Scientist: The target is a Sel1 repeat protein from Piscirickettsiaceae, and the binder is a nanobody, with each chain numbered sequentially.

Target: MLALPLQTRASSLQAGVDAFADKDYAQAFKIFKHRSLQGDAIAQFGLAKMYRQGLGMPTDFSKALKWYQKAAQQNYAVAMSHLGEMYEQGLGVQANTETARNWYRMACSNRCSDGCRHLKRLDQTIGH

Starting nanobody: QVQLQESGGGLVQAGGSLRLSCAASGRTFIIGIMGWFRQAPGKEREFVAAIRLLDGDTKYVDSVKGRFTISRDNSKNTVYLEMNSLKPEDTAVYYCGADQSDESPLDDEENYDYWGQGTQVTVSS

Co-folded model of the target and the binder:
Amino acid sequence: MLALPLQTRASSLQAGVDAFADKDYAQAFKIFKHRSLQGDAIAQFGLAKMYRQGLGMPTDFSKALKWYQKAAQQNYAVAMSHLGEMYEQGLGVQANTETARNWYRMACSNRCSDGCRHLKRLDQTIGH
Amino acid sequence: QVQLQESGGGLVQAGGSLRLSCAASGRTFIIGIMGWFRQAPGKEREFVAAIRLLDGDTKYVDSVKGRFTISRDNSKNTVYLEMNSLKPEDTAVYYCGADQSDESPLDDEENYDYWGQGTQVTVSS
């Protein structure tokens, strides 16, 4: 394999995040897609977010679900929280609050404050 | 695992400047939130400033706006707090916090799961 660390190359994950922050979505997509195919869970999350929000391409909830699921299967907690949102809102799937709650609980258990906040919000809405 | 180490504190006269650093050791925060909180003697910890790493969004407590600037050097896994026009009421232990978050409010300390040990800032009159 190459002698150089992957993070020193032009397609590093950080380069994808920098492109995203600069709103260079063409470059962000290229980097996130490349690294997602290599199994990088953070890149898979980034790619899913772009599909969910239509950043640099038309919105595609089916592809967003696919890539969020792959990142979540690698225990990336931020992706679990976003899956919860998609199930809660019925984006690309039929809405299901209990499935959403389970995803939020998993994200919270994996130290993602987004999941804890969503879980807390759902617990409060049950009482009305 | 993420470990956070603050540095750059010290004694400074009123009107002076300091630059605090928060270096992450171990896994780099590429997506998340990082922020500064402070605790003066006998007071509760309060929010100072924070940044969302994916989009660069920032928030400051009103009492430091225009005087403090939060920034990040991605190549060094470090977040900075540039403190200018310091006042005696800025005297506190400053803590760096971090969390894996895409959406959580920046100014709520309950959203931060990782904390440094703190660095003392003392502003003499």

What site does the nanobody cover?

Colleague: A mostly helical surface, with hydrophobic target residues L13, V17, F20, I42 and F45, and polar ones including K49, H82, R111, S113 and D114. The binder's CDR1 and CDR2 loops meet the hydrophobic part, while CDR3 makes most of the polar contacts. Every structure and binding outcome here comes from computation, with nothing measured.

Scientist: What does D102H do in CDR3?

Colleague: It is predicted to weaken binding greatly. Binder D102 rests against target F45, forms a salt bridge with target K49, and hydrogen-bonds to target H82 and, through its own backbone, target D114. Histidine removes the negative charge, and the variant has no reliable placement on the target.

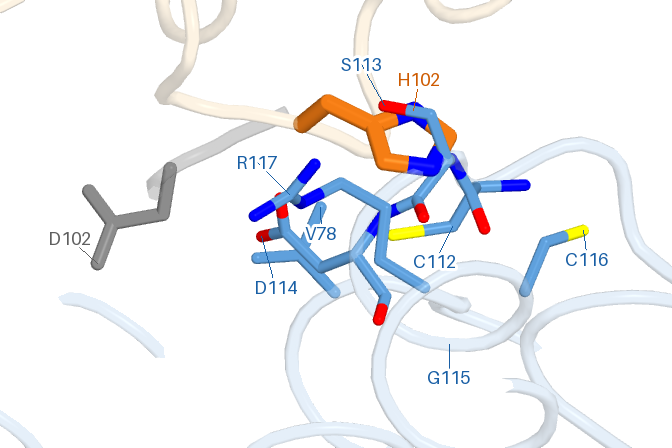
D102H laid onto the earlier pose, with the old side chain gray, the new one orange, and target residues including V78, S113 and D114 blue. Throughout, dashed lines are the polar contacts of just the one model drawn; the description keeps to bonds found in a majority of the models.

Scientist: And D102E, which keeps the charge?

Colleague: Computed binding drops sharply here too, with no dependable pose. Glutamate is one methylene longer, which suggests that meeting target K49 and H82 depends on reach as well as charge.

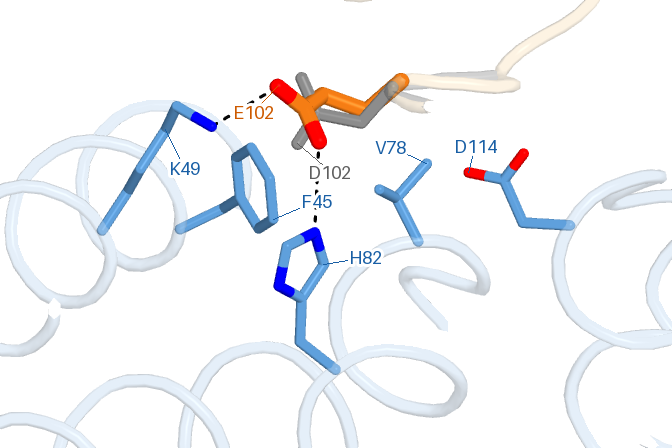
D102E with target F45, K49, H82 and D114.

Scientist: What about D102T?

Colleague: The predicted effect is strongly negative, and the new contacts are uncertain. Threonine is short and can hydrogen-bond, but this neutral, branched residue cannot replace the salt bridge to target K49.

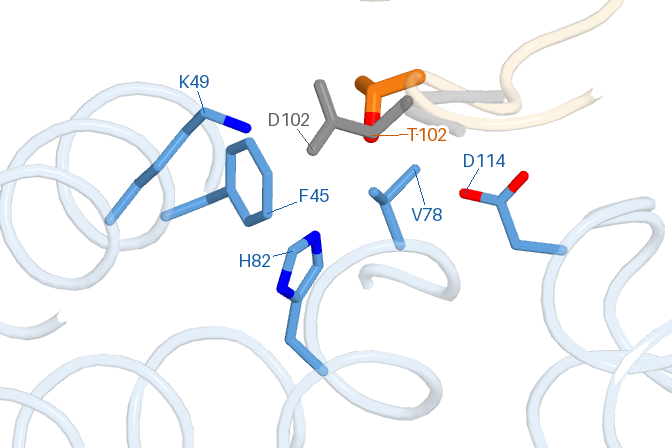
D102T laid onto the earlier pose, beside target F45, K49 and H82.

Scientist: How does the neighboring mutation S101N fare?

Colleague: It is predicted to destabilize the complex severely. Binder S101 hydrogen-bonds to target D114, whereas the variant finds no convincing pose. Asparagine is also polar, so its larger size may be the difficulty.

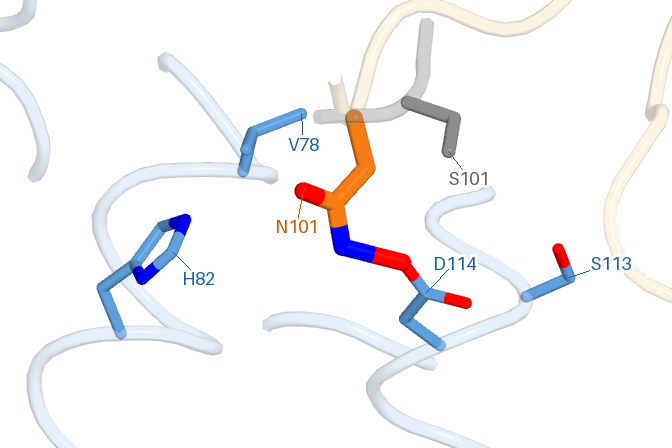
S101N with target V78, H82, S113 and D114.

Scientist: What happens with D102P?

Colleague: Computed binding falls steeply, leaving no trustworthy pose. Proline removes both the carboxylate that pairs with target K49 and the backbone NH that could bond to target D114. It may also distort the loop.

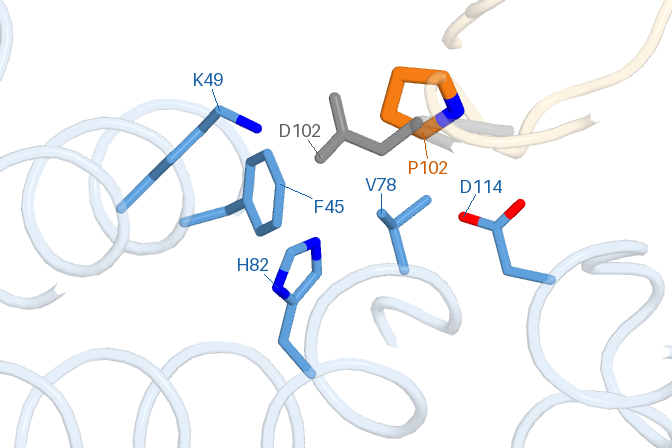
D102P laid onto the earlier pose, near target K49, H82 and D114.

Scientist: And S101R?

Colleague: This is predicted to weaken binding substantially. Arginine could in principle pair with target D114, the serine's partner, but no reliable arrangement emerges. A complementary charge probably helps little if the side chain cannot fit.

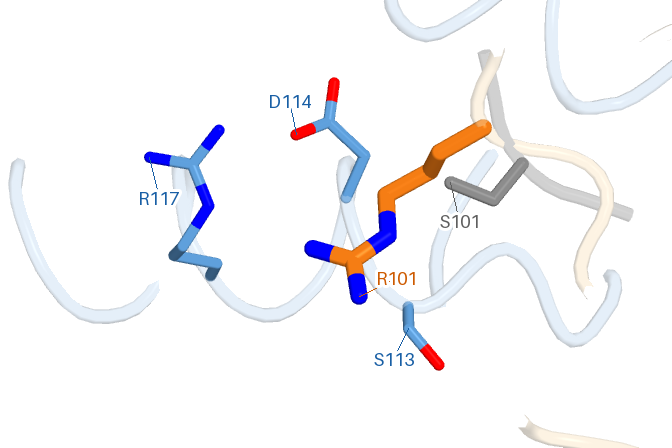
S101R with target S113, D114 and R117.

Scientist: What does I30L do in CDR1?

Colleague: Computed binding goes up, and this variant becomes the current lead. Isoleucine touches target L13 and V17, while leucine touches target L13 and Q14. Moving the branch point preserves hydrophobic character and may fit this helical surface more comfortably.

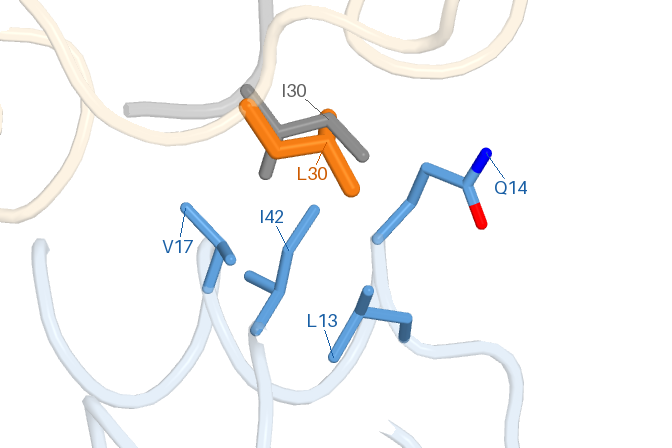
I30L with target L13, Q14, V17 and I42.

Scientist: On that lead, what about D99Y in CDR3?

Colleague: The predicted effect is large and negative. Binder D99 lies against target S113 and hydrogen-bonds to both its side chain and backbone. A bulky aromatic residue probably cannot reproduce that arrangement, and the variant cannot be placed with confidence.

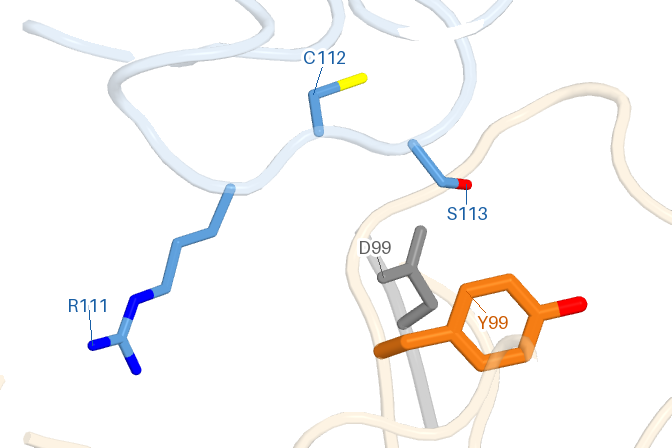
D99Y with target R111, C112 and S113.

Scientist: And S104L, further along that loop?

Colleague: It is predicted to destabilize the complex greatly. Binder S104 hydrogen-bonds to target S113 and D114, and its backbone also bonds to the latter. Leucine has no hydroxyl and adds nonpolar bulk, which may explain why no clear pose remains.

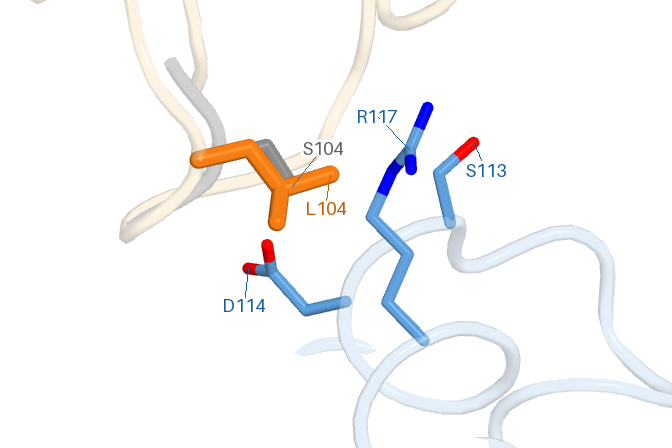
S104L with target S113, D114 and R117.

Scientist: How does I31Y fare in CDR1?

Colleague: Computed binding goes far down. Binder I31 nestles against target I42 and F45, while the tyrosine variant has no dependable placement. Its longer, polar-tipped ring may suit this hydrophobic patch poorly.

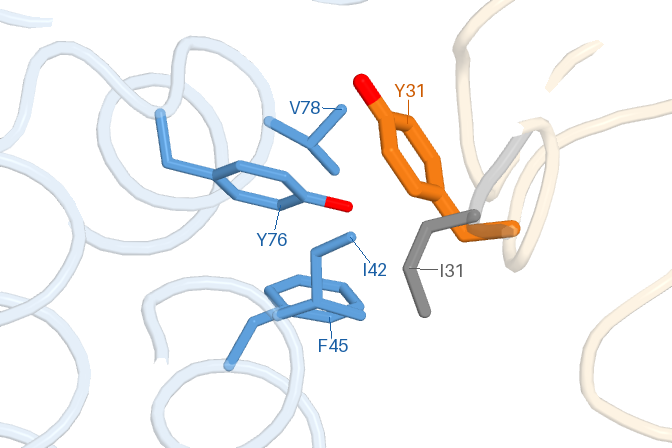
I31Y with target I42, F45, Y76 and V78.

Scientist: What about Y114I, at the end of the binder's CDR3?

Colleague: It is predicted to strengthen binding, so the current lead becomes I30L/Y114I. The tyrosine leans on target R111, yet isoleucine makes no persistent target contact. Elsewhere, binder T28 gains contact with target I42, and binder L30 with target V17. The benefit may be indirect, since the local contacts don't explain it.

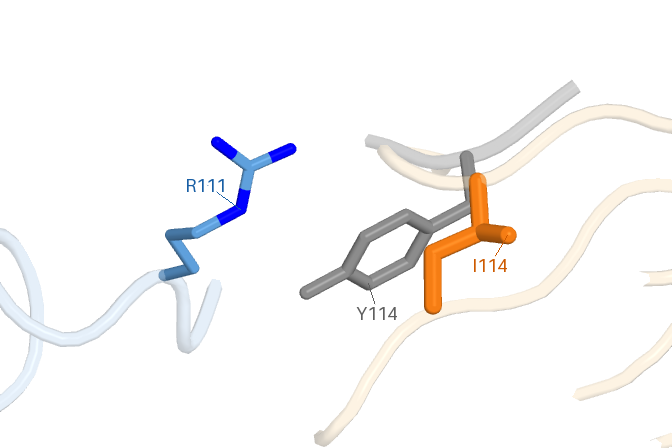
Binder mutation Y114I with target R111.

Scientist: What does Q100M do in CDR3?

Colleague: Computed binding declines sharply. Binder Q100 only grazes target A77, V78 and N110 through S113. Methionine settles against target V78, and binder L54 gains a hydrogen bond between its backbone and that of target A21. These gains don't account for the decline.

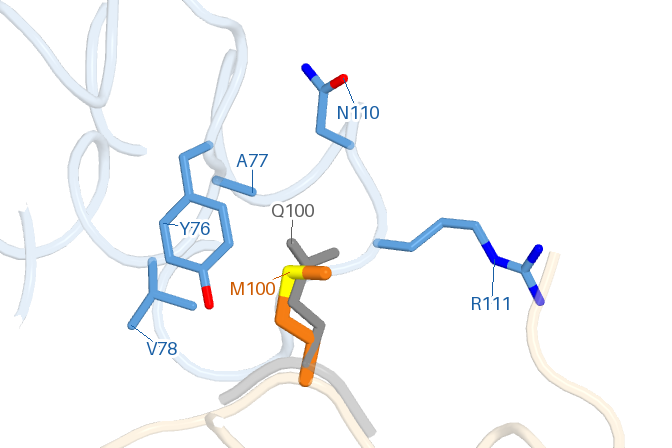
Q100M with target A77, V78, N110 and R111.

Scientist: And Q100L?

Colleague: Again the predicted effect is strongly negative. Leucine contacts target V78 and bonds backbone to backbone with target S113, while binder L54 gains contact with target V17. However, binder D99 loses its bond to the backbone of target S113. Both hydrophobic replacements fare badly, so glutamine's polarity may help organize the loop.

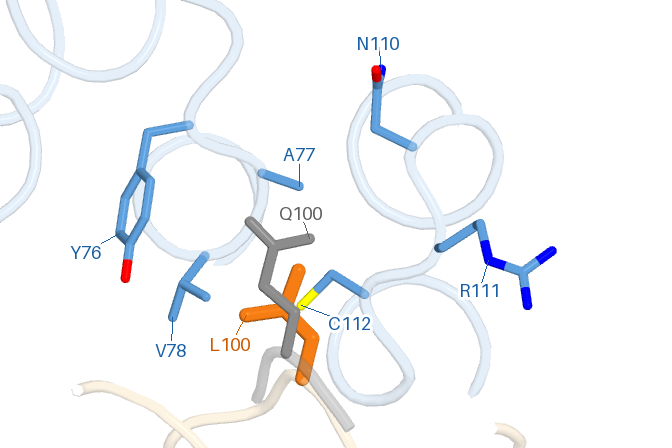
Q100L with target A77, V78, R111 and C112.

Scientist: What does D99Y do now that Y114I is present?

Colleague: It is predicted to weaken binding, though less drastically than before. Tyrosine still lies against target S113 but loses the aspartate's hydrogen bonds. A new bond between the backbones of binder Q100 and target S113 apparently does not compensate.

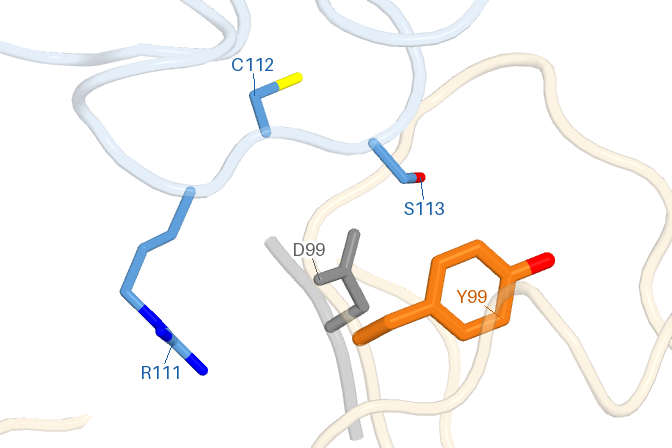
D99Y with target R111, C112 and S113.

Scientist: How about D55E in CDR2?

Colleague: This mutation is predicted to stabilize the complex and joins the current lead. Aspartate only brushes target F20 and A21, whereas glutamate forms a salt bridge with target K49, plausibly through its extra reach. Binder L54 also gains contact with target V17, and the backbone of binder N111 bonds to target S113, while binder I31 loses contact with target Y76.

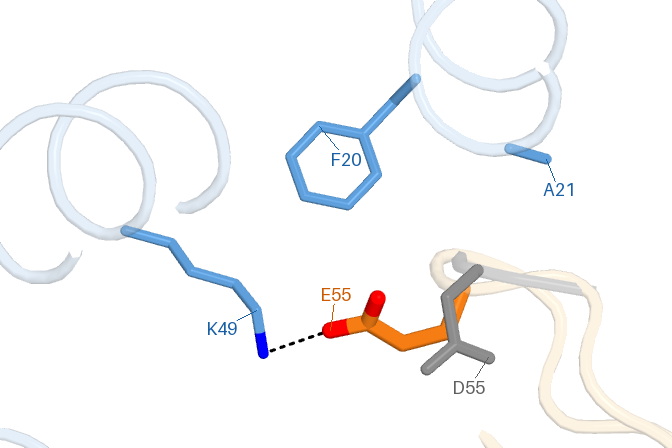
D55E with target F20, A21 and K49.

Scientist: And S101E in CDR3?

Colleague: Computed binding falls a long way, with no reliable pose. In the current lead, the serine only skims target V78, C112, S113 and D114. Glutamate may be repelled by target D114, but since neutral, positive and negative replacements all fare badly, limited room is the simpler inference.

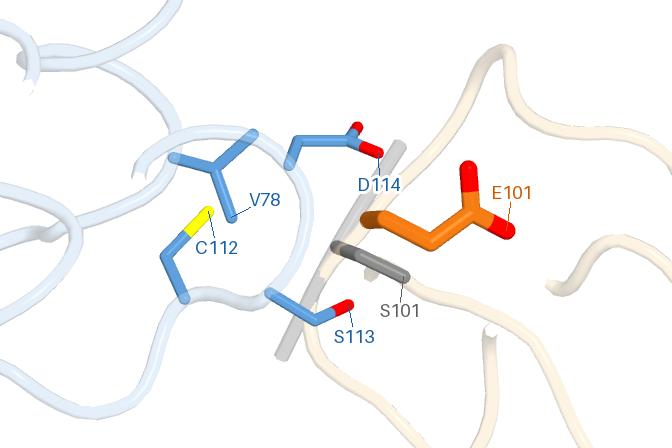
S101E with target V78, C112, S113 and D114.

Scientist: Which design comes out best overall?

Colleague: The one carrying I30L/D55E/Y114I. It is predicted to bind far more strongly than the starting nanobody, and its interface is modelled with confidence.

Final nanobody: QVQLQESGGGLVQAGGSLRLSCAASGRTFLIGIMGWFRQAPGKEREFVAAIRLLEGDTKYVDSVKGRFTISRDNSKNTVYLEMNSLKPEDTAVYYCGADQSDESPLDDEENYDIWGQGTQVTVSS

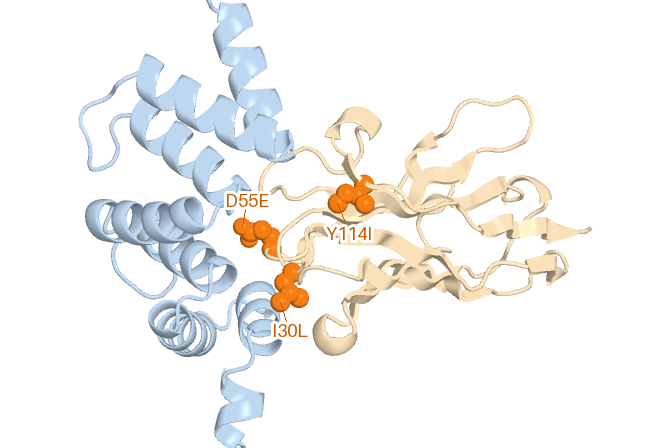
The whole final complex, with the target pale blue, the binder pale orange, and the I30L/D55E/Y114I side chains as orange spheres.

Scientist: So what does this target want from a binder?

Colleague: The predictions favor aliphatic side chains on the hydrophobic helices: binder L30 against target L13, Q14 and V17, binder I31 against target I42 and F45, and binder L54 against target V17 and F20. Target K49 is best met by acids of suitable length, glutamate at binder position 55 and aspartate at 102. Around target S113 and D114, the preference is for small polar residues, namely binder D99, S101 and S104, with glutamine kept at 100. Isoleucine is favored over tyrosine at binder position 114, despite lacking a lasting contact.

Binder N74 also hydrogen-bonds to target D18, and binder D113 forms a salt bridge with target R111, though no variant tests either. The predictions argue against tyrosine at binder positions 31 or 99, larger residues at 101, hydrophobic replacements at 100 or 104, and replacing D102, even with another acid.